The starting design was a 69-residue helical minibinder, modelled against a DUF3088 domain-containing protein from Pseudomonadota.

Target: MGKDVLFLLAPGFEDGPGTSWFCPYCIKVEGLLACFPAVAECVEVRRIGFAKPRRELVALLGEQAQACPVIVLADAHAAHPAARRSTATGRAYIADSDAILAYLAESCGTPRPHF

Starting design: GSELYRELLERIANLSPLLQELAKVYYRRYERQGVFKKGMSLEEKIEIIDYLIKRAVENAKEENPFNFY

Computed backbone of the complex, before any changes:
């Protein structure tokens, strides 16, 4: 894998009859992308549907690790200290929207999140 | 309110403790977010209850079953 792949839930998803939602953690990362569009050249951004199975994530991380937002790390970044390992595939990823913001600032050169 | 929650409890009574807890957490989230509107029929509310149980089964397979995203 040559680039990190950032998975976000597309807003306006149904979760229950007659409902419409967005993921507030994905929207936080979307805010970064909106303010610093160069991030989308630095990583591959994939916006996916809410319904499981989330096939691309299952292929990369296994059935047990489908939560979004998540960034699946390129091989060159797999040793990053914030990375977790999929128990199913061994692939490195960063979960948690705050950790993703911090990683993108480091990896893609955005301003740092003011935690 | 309490009538709908009783319907939930009846439907999950024979499921595992994990599935019961997940369904209750989902119910409380939807209740707090105003999903069960006053004007909904009982039938419409039950449809949402059945959906929440299905979602609990799906989430139980996850590494963190209580992460709903």
């Amino acid at each position: 894998m040559g680039k990190d792949v950032l998975f976000l839930l597309a807003p306006g998803f149904e979760d229950g009859p007659g409902t419409s939602w967005f993921c507030p953690y994905c929207i936080k990362v979307e805010g970064l992308l909106a303010c610093f569009p160069a991030v989308a050249e630095c990583v591959e951004v994939r916006r996916i549907g809410f319904a499981k199975p989330r096939r691309e994530l299952v292929a990369l991380l296994g059935e047990q690790a489908q939560a979004c937002p998540v960034i699946v790390l390129a091989d060159a970044h797999a040793a990053h200290p914030a990375a977790r390992r999929s128990t199913a595939t061994g692939r490195a990823y960063i979960a948690d929207s705050d950790a993703i913001l911090a990683y993108l600032a480091e990896s893609c050169g955005t301003p740092r999140p003011h935690f | 309110g309490s009538e709908l929650y009783r319907e939930l409890l009846e439907r999950i009574a024979n499921l595992s403790p994990l599935l019961q807890e997940l369904a209750k957490v989902y119910y409380r989230r939807y209740e707090r977010q105003g999903v069960f509107k006053k004007g909904m029929s009982l039938e419409e509310k039950i449809e949402i209850i059945d959906y929440l149980i299905k979602r609990a089964v799906e989430n139980a397979k996850e590494e963190n079953p209580f992460n709903f995203y």

The binder's second and third helices met a target loop running from Asp15 to Trp21, while its tail reached past target Lys52 to Cys68. Every structure and outcome here is a computed prediction, untested by experiment. Each step mutated the parent, the best design so far, and only improvements were carried forward.

## Step 1

Binder Tyr30, which hydrogen-bonded to target Asp15, went to Leu, and Glu47, with no steady contact, to Val. The variant was predicted to lose much of its affinity. No reliable pose emerged, possibly because leucine offers neither the ring nor the hydroxyl.

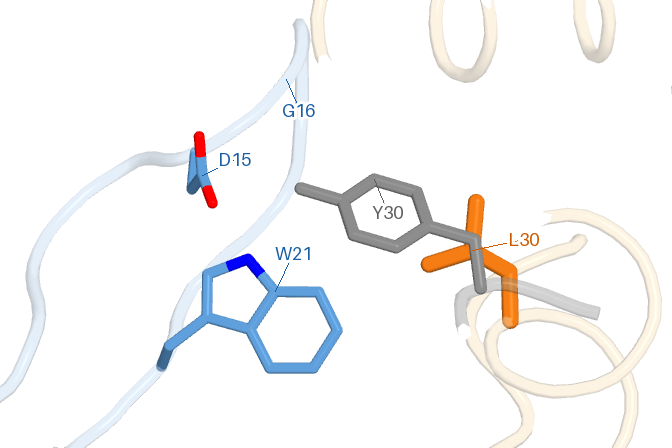
Tyr30 to Leu near target Asp15 and Trp21, with the old side chain gray, the new orange and target residues blue. Here and below, any dashes link polar atoms that lie close in one sampled model; the text counts only contacts that most of the models share.

## Step 2

Binder Tyr51, hydrogen-bonded to target Asp15, became Trp, and Asn59, which grazed target Lys52, also became Trp. This was modelled as a weaker binder. Trp51 lay against target Gly16 and Pro17, and Trp59 against Phe50 and Lys52, but the added bulk apparently did not repay the lost hydrogen bond.

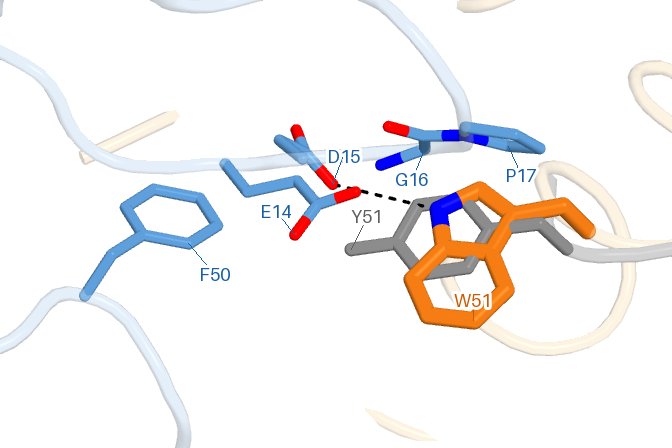
Tyr51 to Trp beside target Asp15, Gly16 and Pro17.

## Step 3

Binder Arg55, salt-bridged to target Asp15, became Glu, and Tyr69, nestled among target Leu9, Phe13, Cys23, Pro24 and Tyr25, became Met. Severely impaired binding was predicted. The pose was uncertain, but a carboxylate facing Asp15 would plausibly repel it.

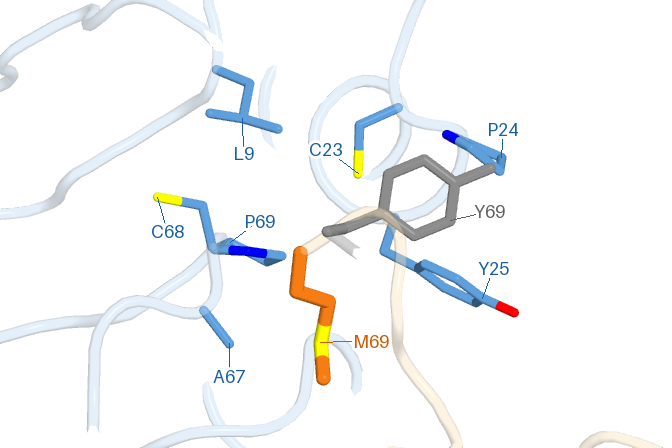
Tyr69 to Met near target Leu9, Cys23 and Tyr25.

## Step 4

Binder Phe68, brushing target Phe50, became Tyr, and Tyr69 traded its packed ring for His. Predicted recognition was far poorer than the parent's. With no dependable pose, the contacts offered no explanation.

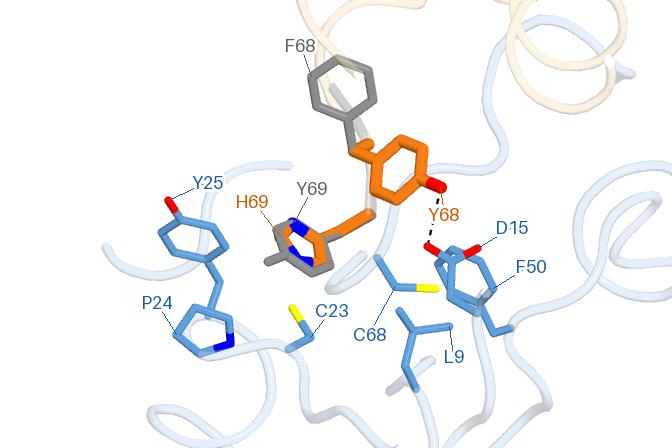
Tyr69 to His and Phe68 to Tyr near target Cys23, Tyr25 and Phe50.

## Step 5

Binder Tyr51, against target Asp15 and Gly16, became Gln, and Asn67, skimming target Ala67, became Pro. Predicted affinity fell sharply. The model could not place the variant reliably; losing the ring or stiffening the tail could each be responsible.

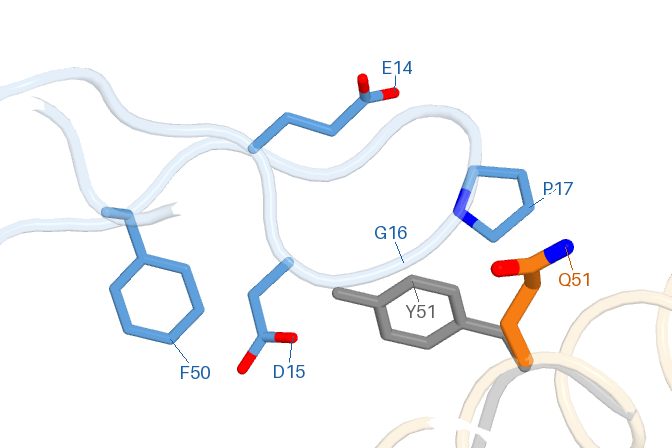
Tyr51 to Gln, overlaid on the parent's pose near target Asp15 and Gly16.

## Step 6

Binder Arg55 went to Ala and Glu62 to Gln; they had formed salt bridges with target Asp15 and Lys52, respectively. The result was a much weaker predicted binder. No convincing pose remained, perhaps because neither ion pair could form.

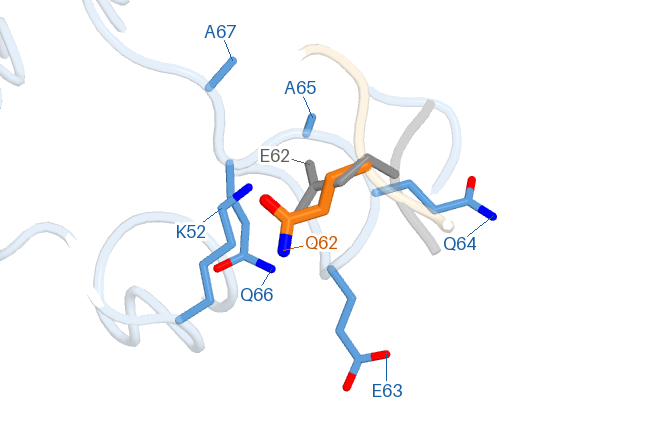
Glu62 to Gln, overlaid on the parent's pose near target Lys52 and Gln66.

## Step 7

Binder Tyr51, a partner of target Asp15, became Lys, and Phe68, at the edge of target Phe50, became Ala. The expected effect on binding was a large impairment, with no settled pose. Lysine's charge might suit an aspartate, but its flexible chain probably replaces a ring poorly.

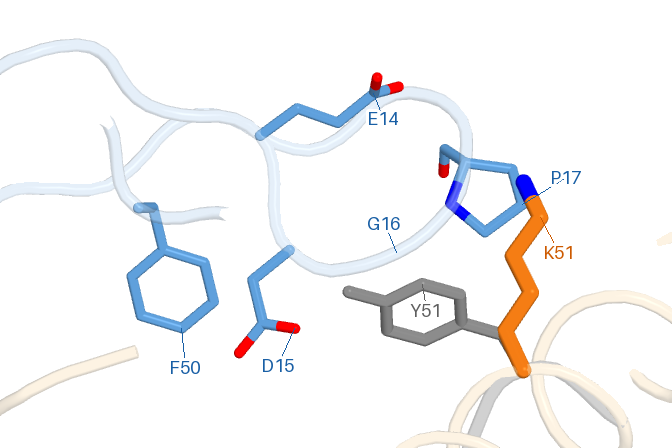
Tyr51 to Lys, overlaid on the parent's pose near target Asp15 and Gly16.

## Step 8

Binder Glu7, away from the interface, became Arg, and Glu62, paired with target Lys52, became Gln. Predicted recognition improved, and this became the parent. Arg7 made no steady contact. Gln62 lost the salt bridge but lay against target Lys52 and Gln64 and hydrogen-bonded to the backbone of target Glu63 and Gln66. An amide can donate bonds that a carboxylate cannot, which may explain the gain. It also made Arg55 to Ala the likelier culprit in step 6.

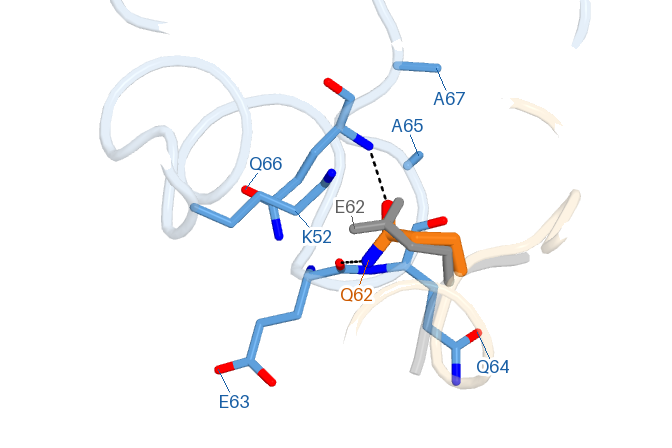
Glu62 to Gln among target Lys52, Glu63, Gln64 and Gln66.

## Step 9

Binder Asn64, without steady contacts, became Asp, and Tyr69, packed between target Leu9, Tyr25 and their neighbors, became Asn. The variant was predicted to gain affinity, and both mutations were kept. Asp64 stayed free. Asn69 packed only against target Cys23 but retained its backbone bonds to target Arg54 and Cys68, suggesting these mattered more than the ring. Elsewhere, binder Val35 and Lys37 reached target Thr19, while some hydrogen bonds around Asp15 disappeared.

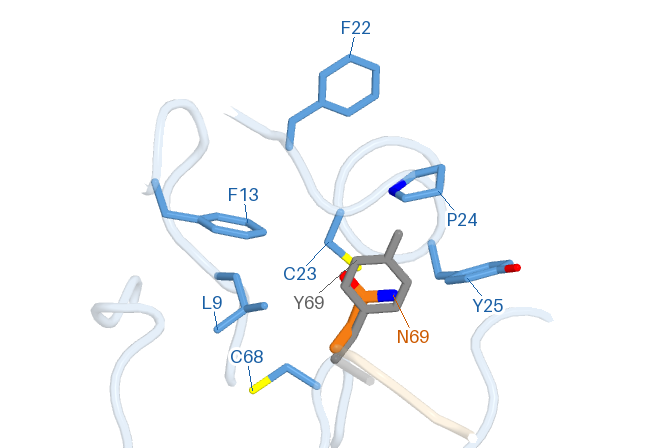
Tyr69 to Asn near target Cys23, Tyr25 and Cys68.

## Step 10

Binder Gln33, resting on target Trp21, became Asn, and Phe68, grazing target Phe50, became Leu. This was the weaker binder in the model. Both new residues kept those contacts, so the cause was unclear, though the binder lost its hold on target Pro17 and Lys37's bond to Thr19.

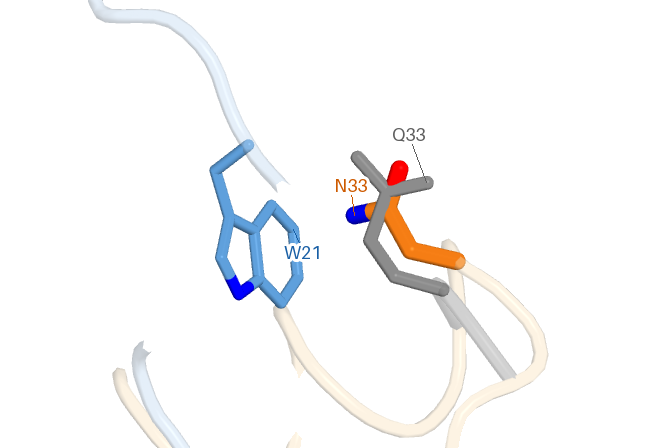
Gln33 to Asn beside target Trp21.

## Step 11

Binder Lys54, with no steady contact, became Tyr, and Gln62, bonded to the backbone of target Glu63 and Gln66, became Asp. Binding was predicted to suffer. Tyr54 found no partner. Asp62 formed a salt bridge with target Lys52 but lost the bond to Glu63, seemingly a poor trade.

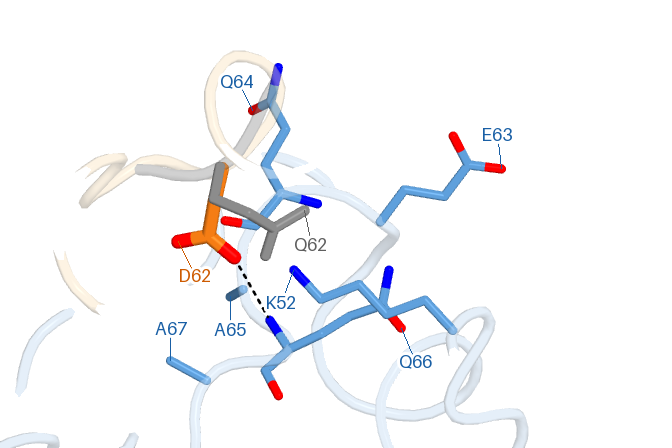
Gln62 to Asp near target Lys52, Glu63 and Gln66.

## Step 12

Binder Tyr51, hydrogen-bonded to target Asp15, became Phe, and Phe68, brushing target Phe50, became Tyr. Computed recognition was far poorer. Tyr68 remained peripheral. Phe51 still packed against target Asp15 and Gly16, but neither it nor binder Tyr30 bonded to the carboxylate. That pointed to the missing hydroxyl, although Tyr68 had also featured in step 4.

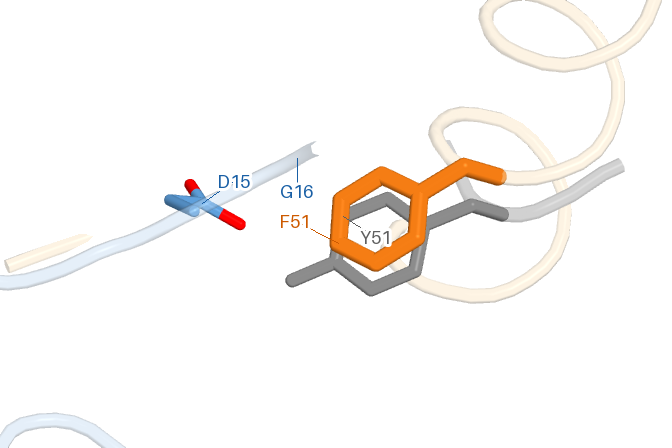
Tyr51 to Phe beside target Asp15 and Gly16.

## Step 13

Binder Ile48, lying on target Pro17, became Glu, and Glu63, which bonded to target Gln64 and Tyr93, became Arg. A large loss of affinity was predicted, with no trustworthy pose. Glu48 probably put charge on a nonpolar contact, while Arg63 may have repelled target Arg84.

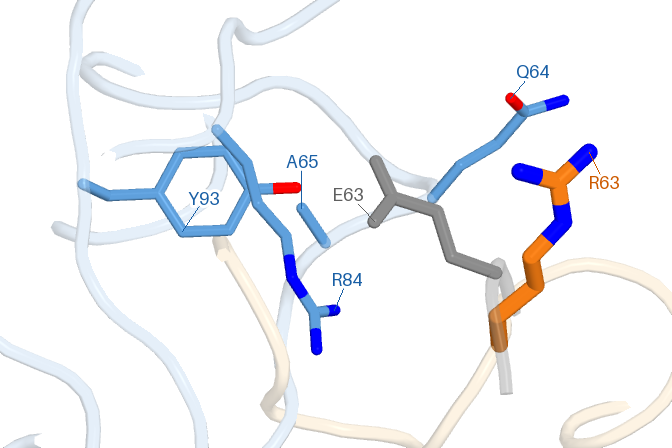
Glu63 to Arg, overlaid on the parent's pose near target Arg84 and Tyr93.

## Step 14

Binder Arg29, just reaching target Asp15 and Trp21, became Glu, and Gln33, on Trp21, became Met. The model made this a much weaker binder. Met33 kept its packing, Glu29 had no steady contact, and binder Tyr30 lost its bond to Asp15. Negative charge near that aspartate may have been unwelcome.

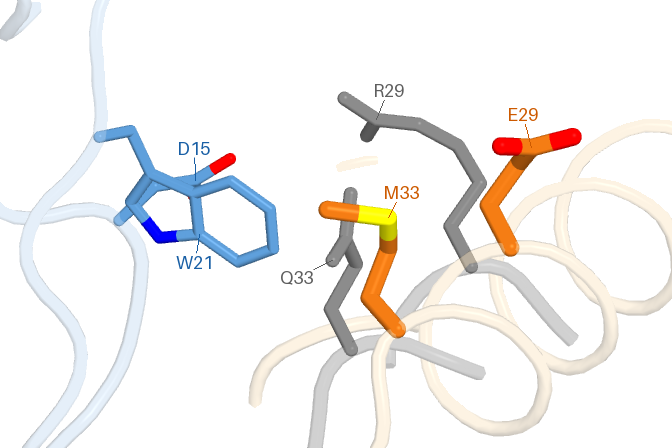
Gln33 to Met and Arg29 to Glu near target Asp15 and Trp21.

## Step 15

Binder Tyr51, against target Asp15 and Gly16, became Ile, and Asn67, skimming target Ala67, became Asp. Heavily impaired binding was expected. Asp67 stayed marginal, and Ile51 touched only target Pro17, again suggesting that Asp15 needed the tyrosine.

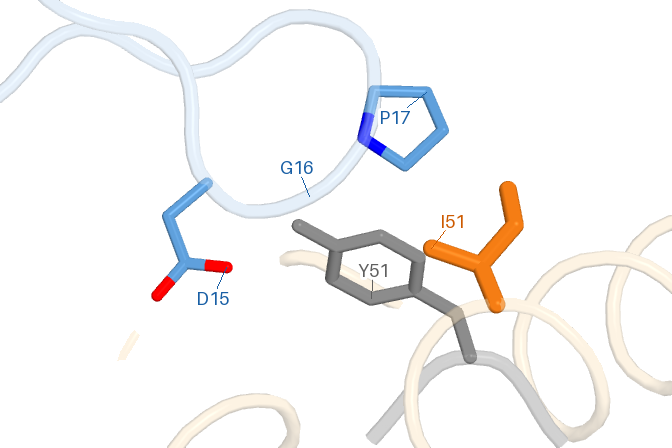
Tyr51 to Ile near target Asp15, Gly16 and Pro17.

## Step 16

Binder Glu58 went to Arg and Asn67 to Gln; they had lightly touched target Lys52 and Ala67, respectively. Predicted recognition dropped far below the parent's. Gln67 packed against Ala67, Arg58 made no steady contact, and binder Arg55 left target Phe50. Repulsion between Arg58 and Lys52 was one possible cause.

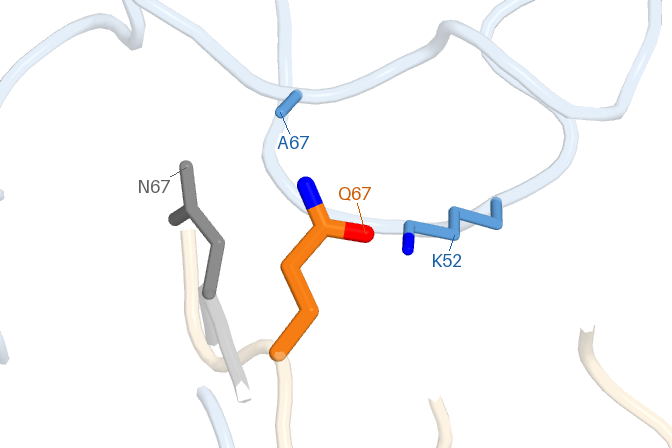
Asn67 to Gln, with target Lys52 and Ala67.

## Step 17

Binder Lys37, hydrogen-bonded to target Gly18 and Thr19, and Gln62, bonded to the backbone of target Glu63 and Gln66, both became Glu. The variant was predicted to lose affinity. Glu37 let go, and Glu62 regained the salt bridge with target Lys52 but lost both backbone bonds, consistent with a preference for the amide.

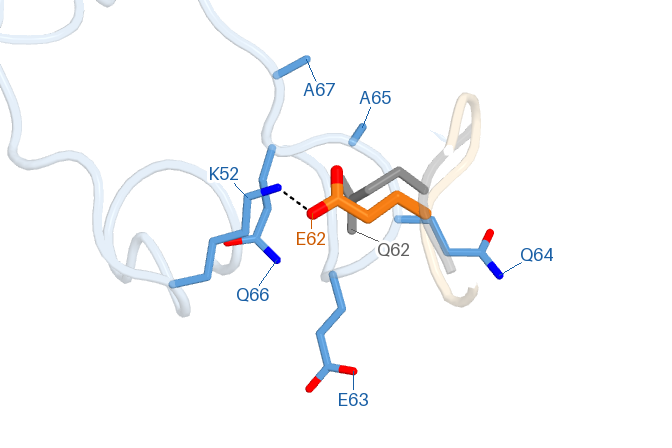
Gln62 to Glu near target Lys52, Glu63 and Gln66.

## Step 18

Binder Asn14, clear of the target, became Gly, and Tyr30, which bonded to target Asp15 and touched Trp21, became Phe. This was the stronger predicted binder and became the parent. Gly14 stayed clear, while Phe30 packed against both Asp15 and Trp21. Binder Tyr26 now hydrogen-bonded to Asp15, perhaps making the lost hydroxyl dispensable, and Tyr51 gained a bond to the backbone of target Gly16.

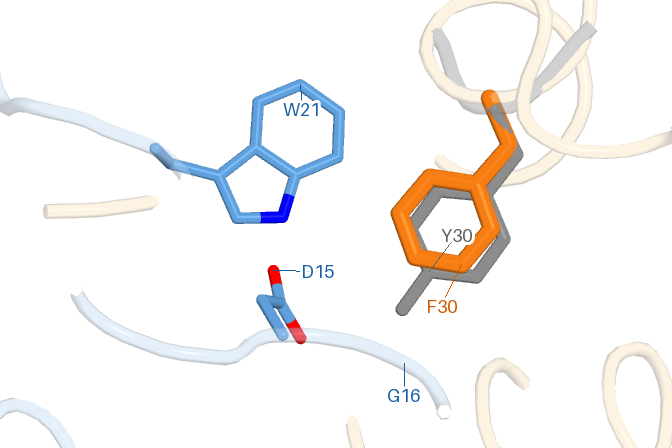
Tyr30 to Phe near target Asp15, Gly16 and Trp21.

## Step 19

Binder Glu58, grazing target Lys52, became Leu, and Asn69, against target Cys23, became Gln. The predicted effect was impaired binding. Leu58 made no steady contact, while Gln69 kept its backbone bonds and also reached target Tyr25. Binder Glu63 slipped off target Ala65, but the contacts gave no clear explanation.

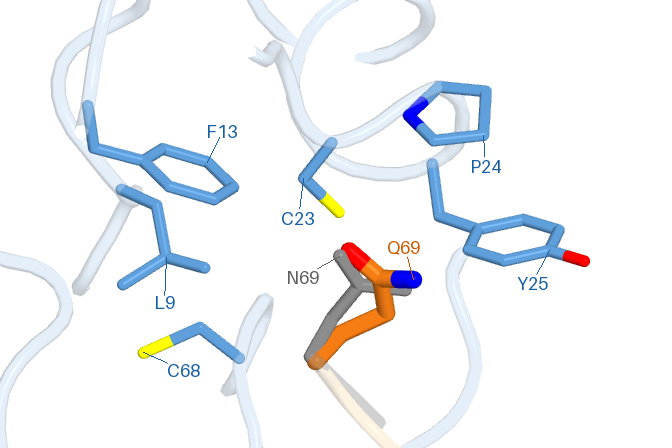
Asn69 to Gln near target Cys23, Tyr25 and Cys68.

## The resulting design

The best design came from step 18, with a confidently modelled interface and far better predicted binding than the start. It carried Glu7 to Arg, Asn14 to Gly, Tyr30 to Phe, Glu62 to Gln, Asn64 to Asp and Tyr69 to Asn.

Final design: GSELYRRLLERIAGLSPLLQELAKVYYRRFERQGVFKKGMSLEEKIEIIDYLIKRAVENAKQEDPFNFN

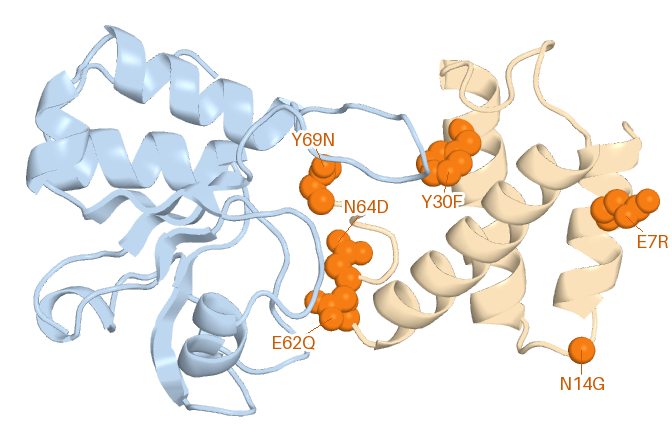
The final complex, with the target pale blue, the binder pale orange and the changed side chains as orange spheres.

## What this target wants

Because mutations came in pairs, each preference is an inference. The predictions favored surrounding target Asp15 with hydrogen bonds from binder Tyr26 and Tyr51 and a salt bridge from Arg55. Every variant that replaced Tyr51 or Arg55 fared worse. Binder position 30 suited an aromatic ring, with no hydroxyl required, joining Gln33 and Val35 against target Trp21.

In the tail, the predictions favored a neutral Gln62 bonding to target backbone, an acidic Glu63 facing target Arg84 and Tyr93, and a compact Asn69 retaining its backbone bonds to target Arg54 and Cys68. They argued against adding acids near target Asp15 or Pro17, adding positive charge near target Lys52 or Arg84, and trading backbone hydrogen bonds for a salt bridge at binder position 62.